# Antibody replacements at the surface of a DUF2703 protein

The target is a DUF2703 domain-containing protein from Bacillota.

Target sequence: MKTLKIEWKHLDVEGETCDRCYDTGENLANEVKRLNRALQSKGIEVEWIETKLDDTQIPQSNMLLFNGVPIEDILNIEVSENYCDSCTTLLGAETYCRTVRYEGNEYEDIPAKAIRQAALKVMGIDEEPPAEKSCCSCNSSGCC

Starting antibody Fv, with the heavy chain (HC) and light chain (LC) each numbered sequentially: VH: QITLKESGPTLVKPTQTLTLTCTVSGFSINHKKMHWIRQPPGKALEWLGVIYYNDKKIYNAAFMSRLTITKDNSKNQVVLTMNNMDPVDTATYYCARTLPGLLEFDYWGQGTLVTVSS VL: DIQMTQSPSSLSASVGDRVTITCKASQDINKYLAWYQQKPGKAPKLLIYDAKKRHTGVPDRFSGSGYGTDFTFTISSLQPEDIATYFCQQTLEYPLTFGQGTKLEIK

Predicted complex (target, then binder):
């Protein structure tokens, strides 16, 4: 039985977090359930854990690590920091938090699709390969 | 101390609208999923629906046409509205919470019995 | 929708007995099952989640097992304060669904 462990790091202020962290956490937990159903026949179990951060650790907030490796390193995607209204409200000071650029779009919450892709890649599982093309050989200029 | 308390009428007539309020103390309903569940006498619990912090709602399809869940963060309250009540809707009604990503209920209200009869 | 079938519907046992309650799901729910205790006139109380994990503060005599569709809840040595109704819930997907419950009495 192989185990994938996913760490969710997020700001915590007296039991609350910012909106993007909350949404990342929901996406993560839902995707872990889907991964466990999809991967049980391959002998893989997926778990997630929560790491609560204080206000000195904001640069690490809204981060997912797959067996210790950040999602941005697994997927080779960019991370930016941008203004976070809900963080600012929680902390009482202007605050900037992590976002990811995925498939050409900027995301505050890390999408379930990105979580799935990172999980499969770390575990060495190809996404379902495309069915054999219904058209002719891909070496022909008039096909595909 | 965490407390969820359901309040509202205990007797309604058929066709009337039921409104129940869940008043929460000990935690903020912000960033919690708040649910309504009911138990008809002698039957299994029935999940009615959930409201998220951002007003996203998911309802059980069996009740969806007459069910509304709303919240008031300033009062830390969640409200169930169910239209067109029928005697088969007689049940104990509970509010409960789940934490982010979880679907098990770590805290429930005490419940309130609502009887629907003439 | 995932249906949960629980058995038995009621059960009598003596203090010190081992008690076993079963719950069957209509589809594979992996480990995503919870068990609750509800005493008369009281709110339900979470005992077990993810089929076998005890919730904080739950005594060791309560345990759960199972995977897929067949799940078992066990009280290893029944105590007088364990008189209650016990029910399961699948925690995999909406709509959330519950077993009908098992009313446990002391002989």
């Amino acid at each position: 039985m192989k185990t994938l462990k996913i760490e969710w790091k997020h700001l915590d202020v007296e039991g609350e977090t910012c909106d993007r962290c909350y949404d990342t956490g929901e996406n993560l937990a839902n995707e872990v359930k889907r991964l466990n159903r999809a991967l049980q026949s391959k002998g893989i179990e997926v778990e997630w854990i929560e790491t609560k951060l204080d206000d000195t650790q904001i640069p690490q907030s809204n981060m997912l690590l797959f067996n210790g490796v950040p999602i941005e390193d697994i997927l080779n995607i960019e991370v930016s920091e941008n203004y976070c209204d809900s963080c600012t409200t929680l902390l009482g000071a202007e605050t900037y938090c992590r976002t990811v650029r995925y498939e050409g779009n900027e995301y505050e919450d890390i999408p379930a699709k990105a979580i799935r892709q990172a999980a499969l890649k770390v575990m060495g599982i190809d996404e379902e390969p495309p069915a054999e093309k219904s058209c002719c050989s891909c070496n022909s200029s008039g096909c595909c | 101390q965490i407390t969820l308390k359901e309040s509202g009428p205990t007797l309604v007539k058929p066709t009337q609208t039921l409104t129940l309020t869940c008043t929460v103390s000990g935690f903020s309903i912000n960033h919690k999923k708040m649910h309504w569940i009911r138990q008809p006498p002698g039957k299994a619990l029935e999940w009615l629906g959930v409201i998220y912090y951002n007003d996203k709602k998911i309802y059980n399809a069996a009740f969806m046409s007459r069910l509304t869940i709303t919240k008031d963060n300033s009062k830390n309250q969640v409200v169930l509205t169910m239209n067109n009540m029928d005697p088969v809707d007689t049940a104990t009604y509970y509010c409960a919470r789940t934490l982010p990503g979880l679907l098990e209920f770590d805290y429930w209200g005490q419940g309130t019995l609502v009887t629907v009869s003439s | 929708d995932i249906q949960m079938t629980q058995s038995p519907s009621s059960l009598s046992a003596s203090v010190g007995d081992r008690v076993t309650i079963t719950c069957k799901a209509s589809q594979d729910i992996n480990k995503y099952l919870a068990w609750y205790q509800q005493k008369p006139g009281k709110a339900p109380k979470l005992l077990i989640y993810d089929a076998k994990k005890r919730h904080t503060g739950v005594p060791d005599r309560f345990s759960g097992s199972g995977y897929g569709t067949d799940f078992t809840f066990t009280i290893s040595s029944l105590q007088p304060e364990d008189i209650a109704t016990y029910f399961c819930q699948q925690t995999l997907e909406y709509p959330l669904t519950f077993g009908q419950g098992t009313k446990l009495e002391i002989k």

Every structure and every change in binding described here is a computed prediction, not a measurement.

## The heavy-chain loops and LC Tyr32

The first design, HC Ser28Lys/Leu103Gln, is a poorer predicted binder than the starting antibody, which remains the reference. In CDR-H1, Ser28 lies against target Glu16 and hydrogen-bonds to it, whereas the longer lysine only grazes it despite the complementary charge. HC position 103, in CDR-H3, hardly reaches target Lys33 with either side chain. HC His31 and Lys32 gain polar contacts with Glu16, but His31 loses its packing against target Cys18 and Asp19, and LC Asn30 loses its hydrogen bond to target Gln40. The cost cannot be assigned to either replacement alone.

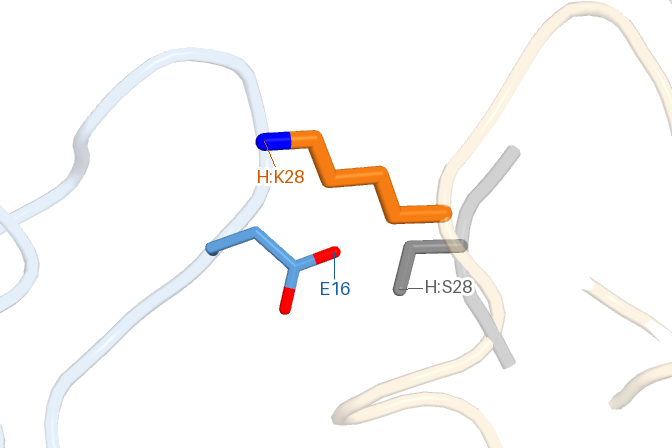
HC Ser28Lys beside target Glu16, with the old side chain in gray, the new one in orange and the target in blue. These views use one predicted model apiece and draw its polar contacts as dashes; a bond that most other predictions lack is treated as absent in the text.

HC Gly101Asp is strongly disfavored by the calculation. This CDR-H3 glycine hydrogen-bonds through its backbone to Glu26 on a target helix, and with aspartate there the antibody can no longer be placed reliably on the target. An acid near Glu26 could be repelled, or there may be no room for a side chain where the backbone approaches so closely.

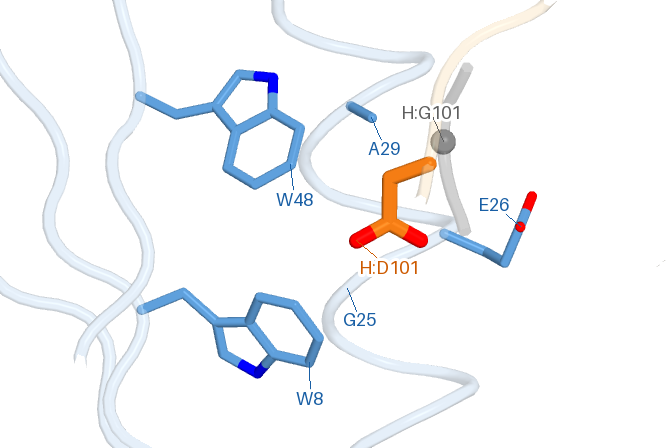
HC Gly101Asp laid onto the earlier design's pose, among target Trp8, Gly25, Glu26, Ala29 and Trp48.

With LC Tyr32Gln, in CDR-L1, predicted binding is greatly reduced. The tyrosine rests against target Lys33 and hydrogen-bonds to target Asn36, while the variant yields no dependable model of the complex. Glutamine can also form hydrogen bonds, but it is shorter and more flexible, and it probably cannot stand in for a flat ring lying along a lysine side chain.

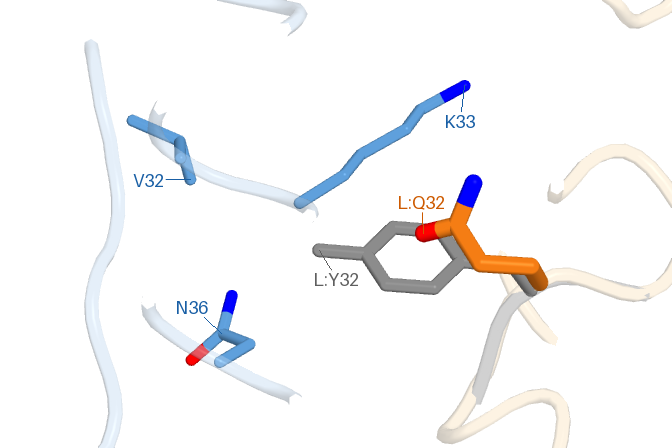
LC Tyr32Gln with target Val32, Lys33 and Asn36.

HC Ser28Arg/Pro100Phe comes out ahead in the prediction and becomes the reference. In CDR-H3, Pro100 contacts only target Tyr22, whereas phenylalanine also reaches target Trp8 and Thr17. HC Arg28 still lies against target Glu16 but lacks the serine's hydrogen bond, and HC His31 again loses its packing with target Cys18 and Asp19. Fuller burial of the target's aromatic patch is a plausible source of the gain, although this design does not separate the two replacements.

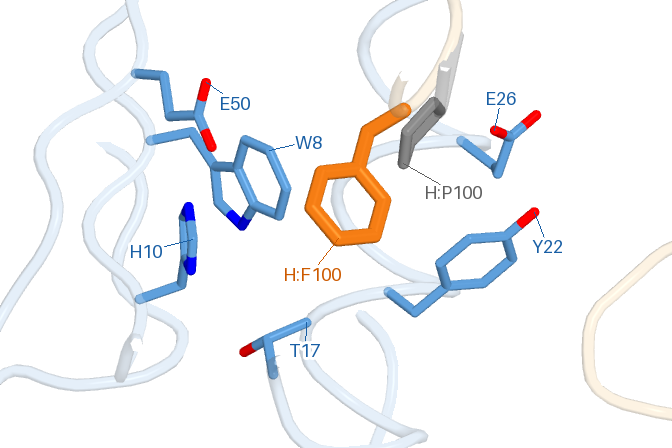
HC Pro100Phe amid target Trp8, His10, Thr17, Tyr22, Glu26 and Glu50.

On this new reference, HC Gly101Lys makes predicted affinity decrease sharply. The glycine's backbone bond to target Glu26 gives way to a complex too uncertain to interpret. If charge were the whole problem with aspartate, lysine should suit the neighboring glutamate. Since both fare badly, the likelier explanation is a lack of space, or a backbone conformation that only glycine adopts easily.

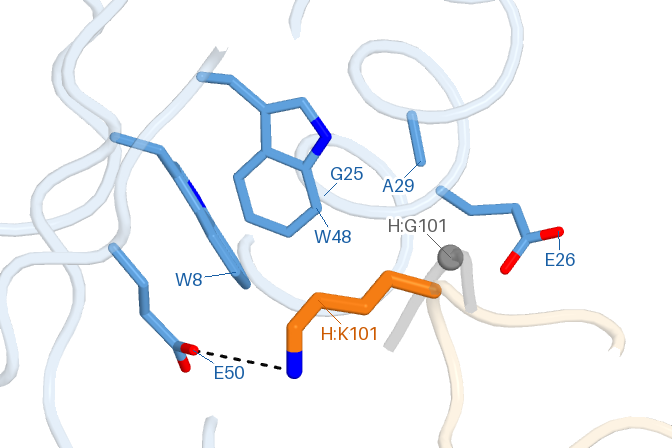
HC Gly101Lys with target Trp8, Gly25, Glu26, Ala29, Trp48 and Glu50.

HC Tyr53Gly comes out far behind in the prediction. This CDR-H2 tyrosine spreads over target Asp19, Tyr22 and Asp23 and hydrogen-bonds to Asp23. Without it, no convincing bound arrangement emerges. Glycine removes both the ring and the hydroxyl and may also loosen the loop, so the design does not show which loss matters most.

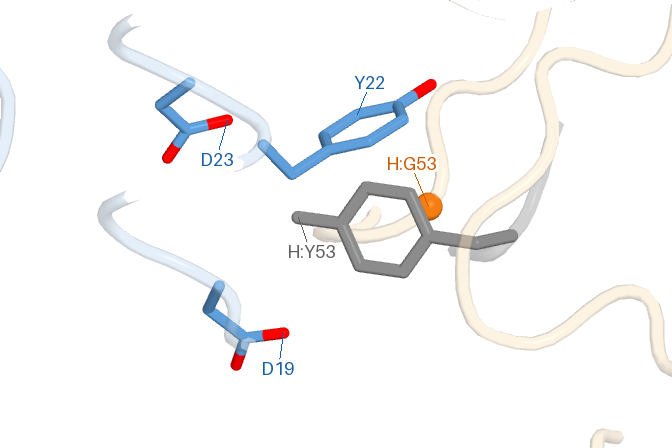
HC Tyr53Gly opposite target Asp19, Tyr22 and Asp23.

The design with LC Tyr32Phe is a much poorer predicted binder. Phenylalanine keeps the ring that lies against target Lys33 and lacks only the hydroxyl, yet the binding geometry again becomes uncertain. That points to the hydrogen bond with target Asn36. Together with the glutamine result, it suggests that the site needs a polar group held at the full reach of a rigid ring.

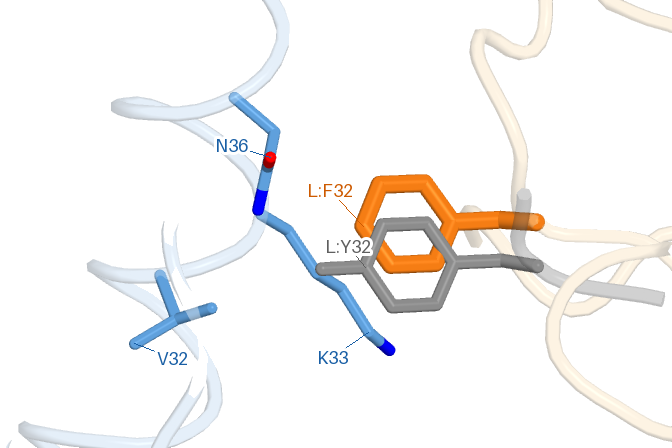
LC Tyr32Phe next to target Val32, Lys33 and Asn36.

## CDR-H3 and the patch around target Trp8

Predicted binding is greatly improved by HC Phe100Ile/Leu102Arg, and both replacements pass into the reference. HC Ile100 keeps the contacts with target Trp8 and Tyr22, gives up Thr17, and now meets Gly25 and Glu26 on the helix. A compact, branched side chain may nestle better than a phenyl ring into the space that a helical glycine leaves open.

HC Arg102 lies against target Trp48, as the leucine does before it. Arginine can form a cation-pi interaction with tryptophan, and its charge may suit this acidic neighborhood. Either replacement, or both, could account for the gain, which comes even though LC Leu92 loses contact with target Arg37.

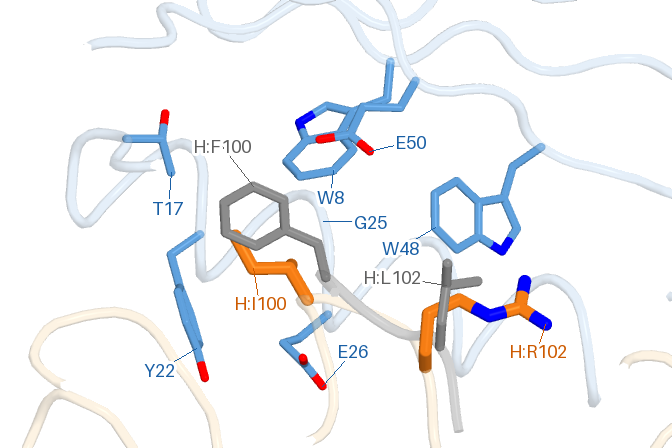
HC Phe100Ile/Leu102Arg with target Trp8, Thr17, Tyr22, Gly25, Glu26, Trp48 and Glu50.

Combining HC Ile100Leu with LC Thr91Trp reduces predicted binding, so neither is kept. Leucine still touches target Trp8, Tyr22 and Gly25 but not Glu26, and HC Arg102 comes away from target Trp48. In CDR-L3, the tryptophan preserves the backbone hydrogen bond to target Lys33 and adds packing against it. The shifted branch point of leucine or the bulk of tryptophan may disturb the seating of CDR-H3 by more than the added contact repays.

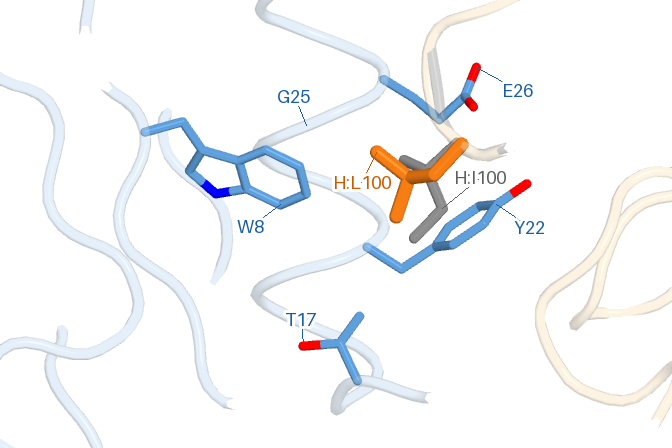
HC Ile100Leu among target Trp8, Thr17, Tyr22, Gly25 and Glu26.

## CDR-H1 and CDR-H2

The calculation heavily disfavors HC Arg28Gln/Tyr53Phe. In the current reference HC Arg28 only brushes target Glu16, and glutamine does the same. The visible change is at HC position 53, where phenylalanine keeps target Tyr22 but loses the hydrogen bond to Asp23 and the packing against Asp19 and Asp23. A new backbone hydrogen bond from HC His31 to target Tyr22 does not compensate. The missing hydroxyl is the likelier cause, though it is not tested alone.

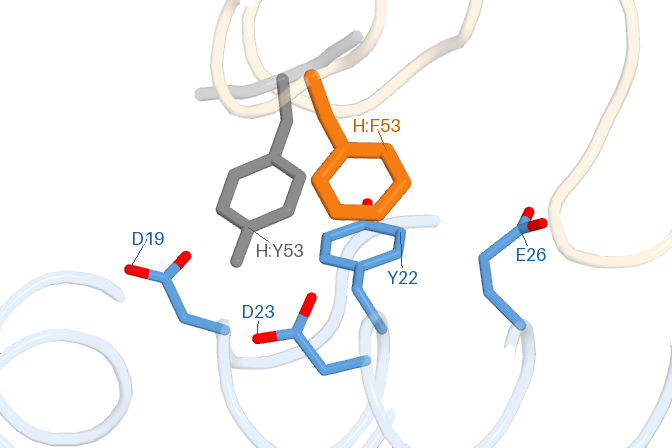
HC Tyr53Phe facing target Asp19, Tyr22, Asp23 and Glu26.

HC Arg28Lys leaves predicted binding essentially unchanged, and arginine stays. Lysine sits more fully against target Glu16 and carries the same charge, so the two appear interchangeable beside this target loop. This also cautions against blaming lysine alone for the first design's result, although the surrounding sequence differs.

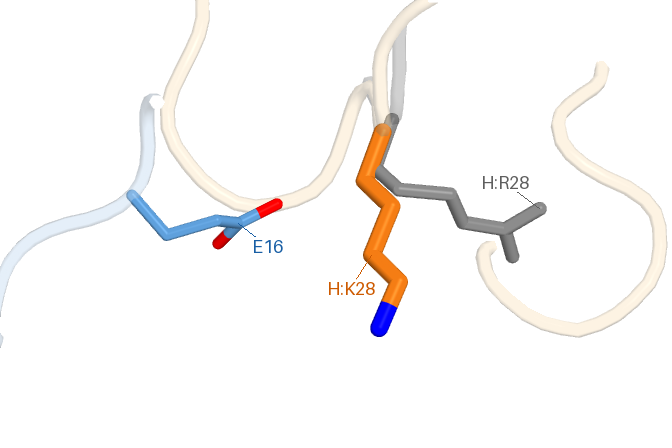
HC Arg28Lys beside target Glu16.

HC Ile58Phe, in CDR-H2, comes out about level in the prediction and is not carried forward. Isoleucine has no lasting contact with the target, while phenylalanine reaches target Cys143 near the C terminus. That tail may well be mobile, which would explain why touching it brings no clear benefit.

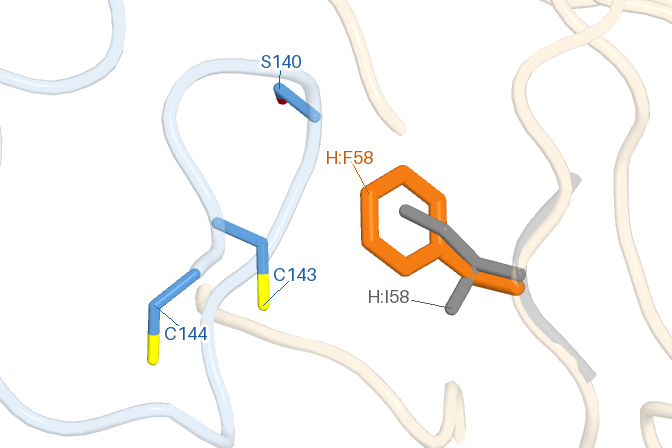
HC Ile58Phe with target Ser140, Cys143 and Cys144.

Predicted affinity increases with HC Tyr52His, and this design becomes the reference. The CDR-H2 tyrosine simply leans against target Tyr22, whereas histidine keeps that contact and adds a hydrogen bond to the same residue. As the only replacement, it earns the credit. Its smaller ring presumably puts a nitrogen within bonding distance while retaining a flat surface for packing.

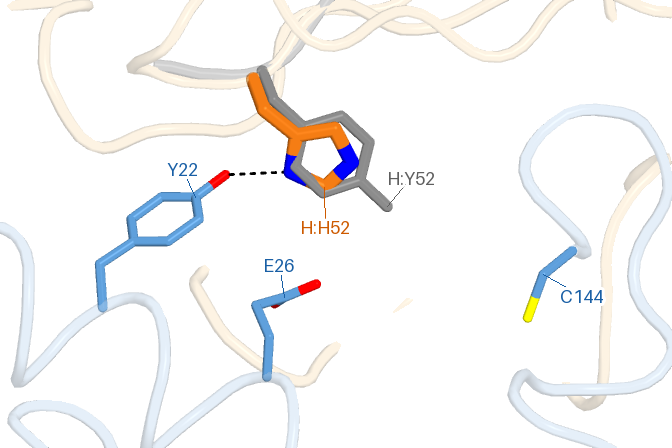
HC Tyr52His with target Tyr22, Glu26 and Cys144.

## The light-chain loops, CDR-H3 and the flank of CDR-H2

LC Asp28Leu, in CDR-L1, is neither favored nor disfavored by the calculation, so the aspartate remains. Both side chains make only glancing contact with target Gln40. The salt bridge from LC Lys31 to target Glu45 disappears, as does the hydrogen bond from framework residue LC Tyr67 to Gln40. These outlying polar contacts seem to contribute little, perhaps because water competes well for them.

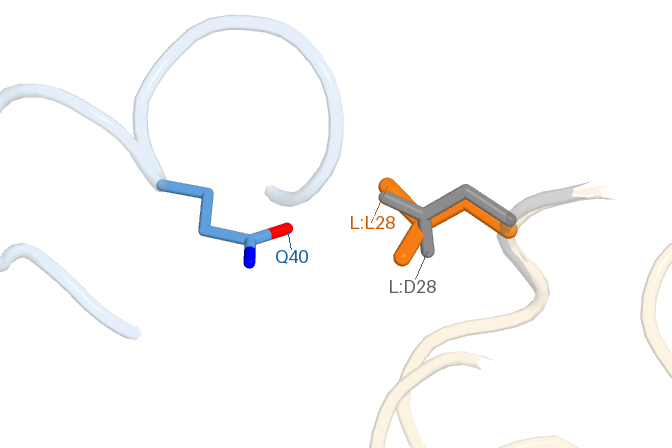
LC Asp28Leu near target Gln40.

Pairing HC Gly101Arg with LC Tyr94Gly gives a far poorer predicted binder. In the reference, the glycine's backbone bonds to target Glu26 and the CDR-L3 tyrosine has no persistent target contact. The variant has no trustworthy placement from which to read new contacts. The result matches the other replacements of HC Gly101, although losing LC Tyr94 could also remove support within the antibody.

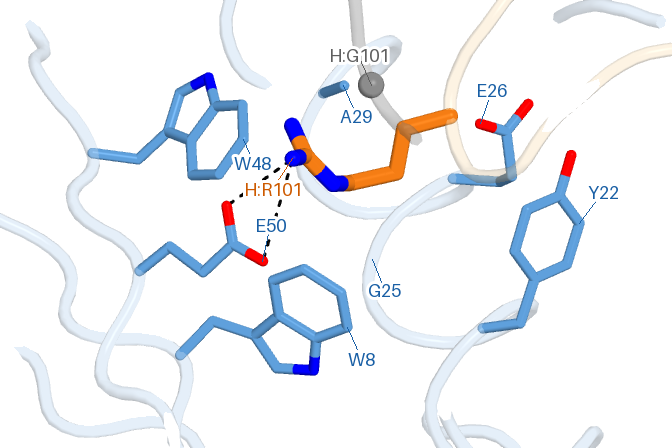
HC Gly101Arg among target Trp8, Tyr22, Gly25, Glu26, Ala29, Trp48 and Glu50.

With HC Ile58Val and LC Asn30Arg together, predicted affinity decreases steeply. HC Ile58 does not consistently engage the target, and LC Asn30 only skims target Asn36 and Gln40. The variant's bound position is unresolved, so the contacts do not explain the loss. One possibility is that the long, positive arginine is unwelcome beside target Lys33, Arg34 and Arg37, but an effect of the valine cannot be excluded.

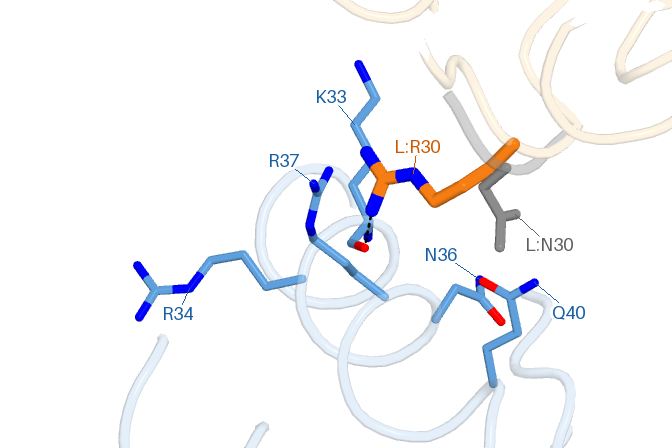
LC Asn30Arg with target Lys33, Arg34, Asn36, Arg37 and Gln40.

For HC Lys57Ala, predicted binding is about the same, and the reference keeps its lysine. Neither side chain at this CDR-H2 position holds a contact with the target, which fits the neutral result. HC His31 picks up contact with target Thr17 without evident benefit.

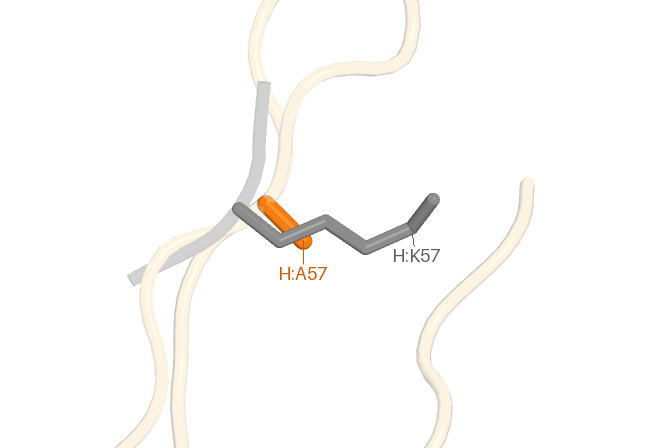
HC Lys57Ala, with no target residue close enough to be drawn.

## The interface as a whole

The best design overall carries HC Ser28Arg/Tyr52His/Pro100Ile/Leu102Arg with the original light chain. It is a far better predicted binder than the starting antibody, and its interface is modelled with confidence.

Final sequence: VH: QITLKESGPTLVKPTQTLTLTCTVSGFRINHKKMHWIRQPPGKALEWLGVIHYNDKKIYNAAFMSRLTITKDNSKNQVVLTMNNMDPVDTATYYCARTLIGRLEFDYWGQGTLVTVSS VL: DIQMTQSPSSLSASVGDRVTITCKASQDINKYLAWYQQKPGKAPKLLIYDAKKRHTGVPDRFSGSGYGTDFTFTISSLQPEDIATYFCQQTLEYPLTFGQGTKLEIK

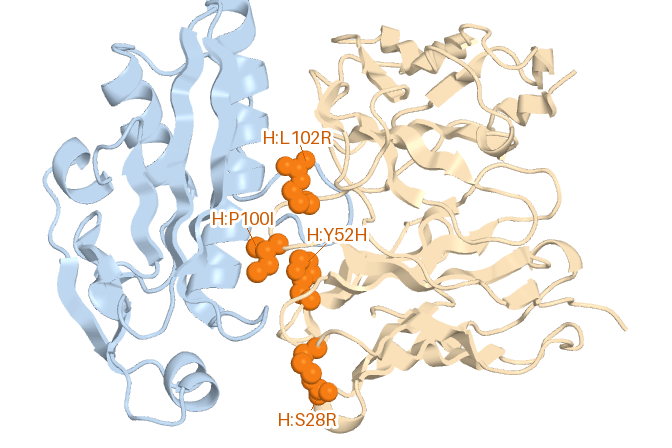
The whole final complex, with the target in pale blue, the antibody in pale orange and the side chains that differ from the start as orange spheres.

The predictions favor a binder that fits CDR-H3 closely against target Trp8, Trp48 and the helix bearing Tyr22 and Glu26. The best combination tried is a branched, hydrophobic isoleucine at HC 100, glycine at HC 101 with its backbone bonded to Glu26, and arginine at HC 102 against Trp48.

Around that center, they favor rings that both pack and hydrogen-bond: HC His52 for target Tyr22, HC Tyr53 for target Asp23, and LC Tyr32 for target Lys33 and Asn36. HC His31 and HC Lys33 also make polar contacts with the target's acidic residues, but are never varied. Arginine and lysine serve about equally at HC 28, and the single replacements at HC 57, HC 58 and LC 28 change little.

The predictions argue against a charged side chain of either sign at HC 101, and probably against any side chain there. They also discourage removing the hydroxyl of LC Tyr32 or the side chain of HC Tyr53. On the weaker evidence of paired replacements, they disfavor phenylalanine at HC 53, arginine at LC 30 beside the target's basic residues, and leucine at HC 100 together with tryptophan at LC 91.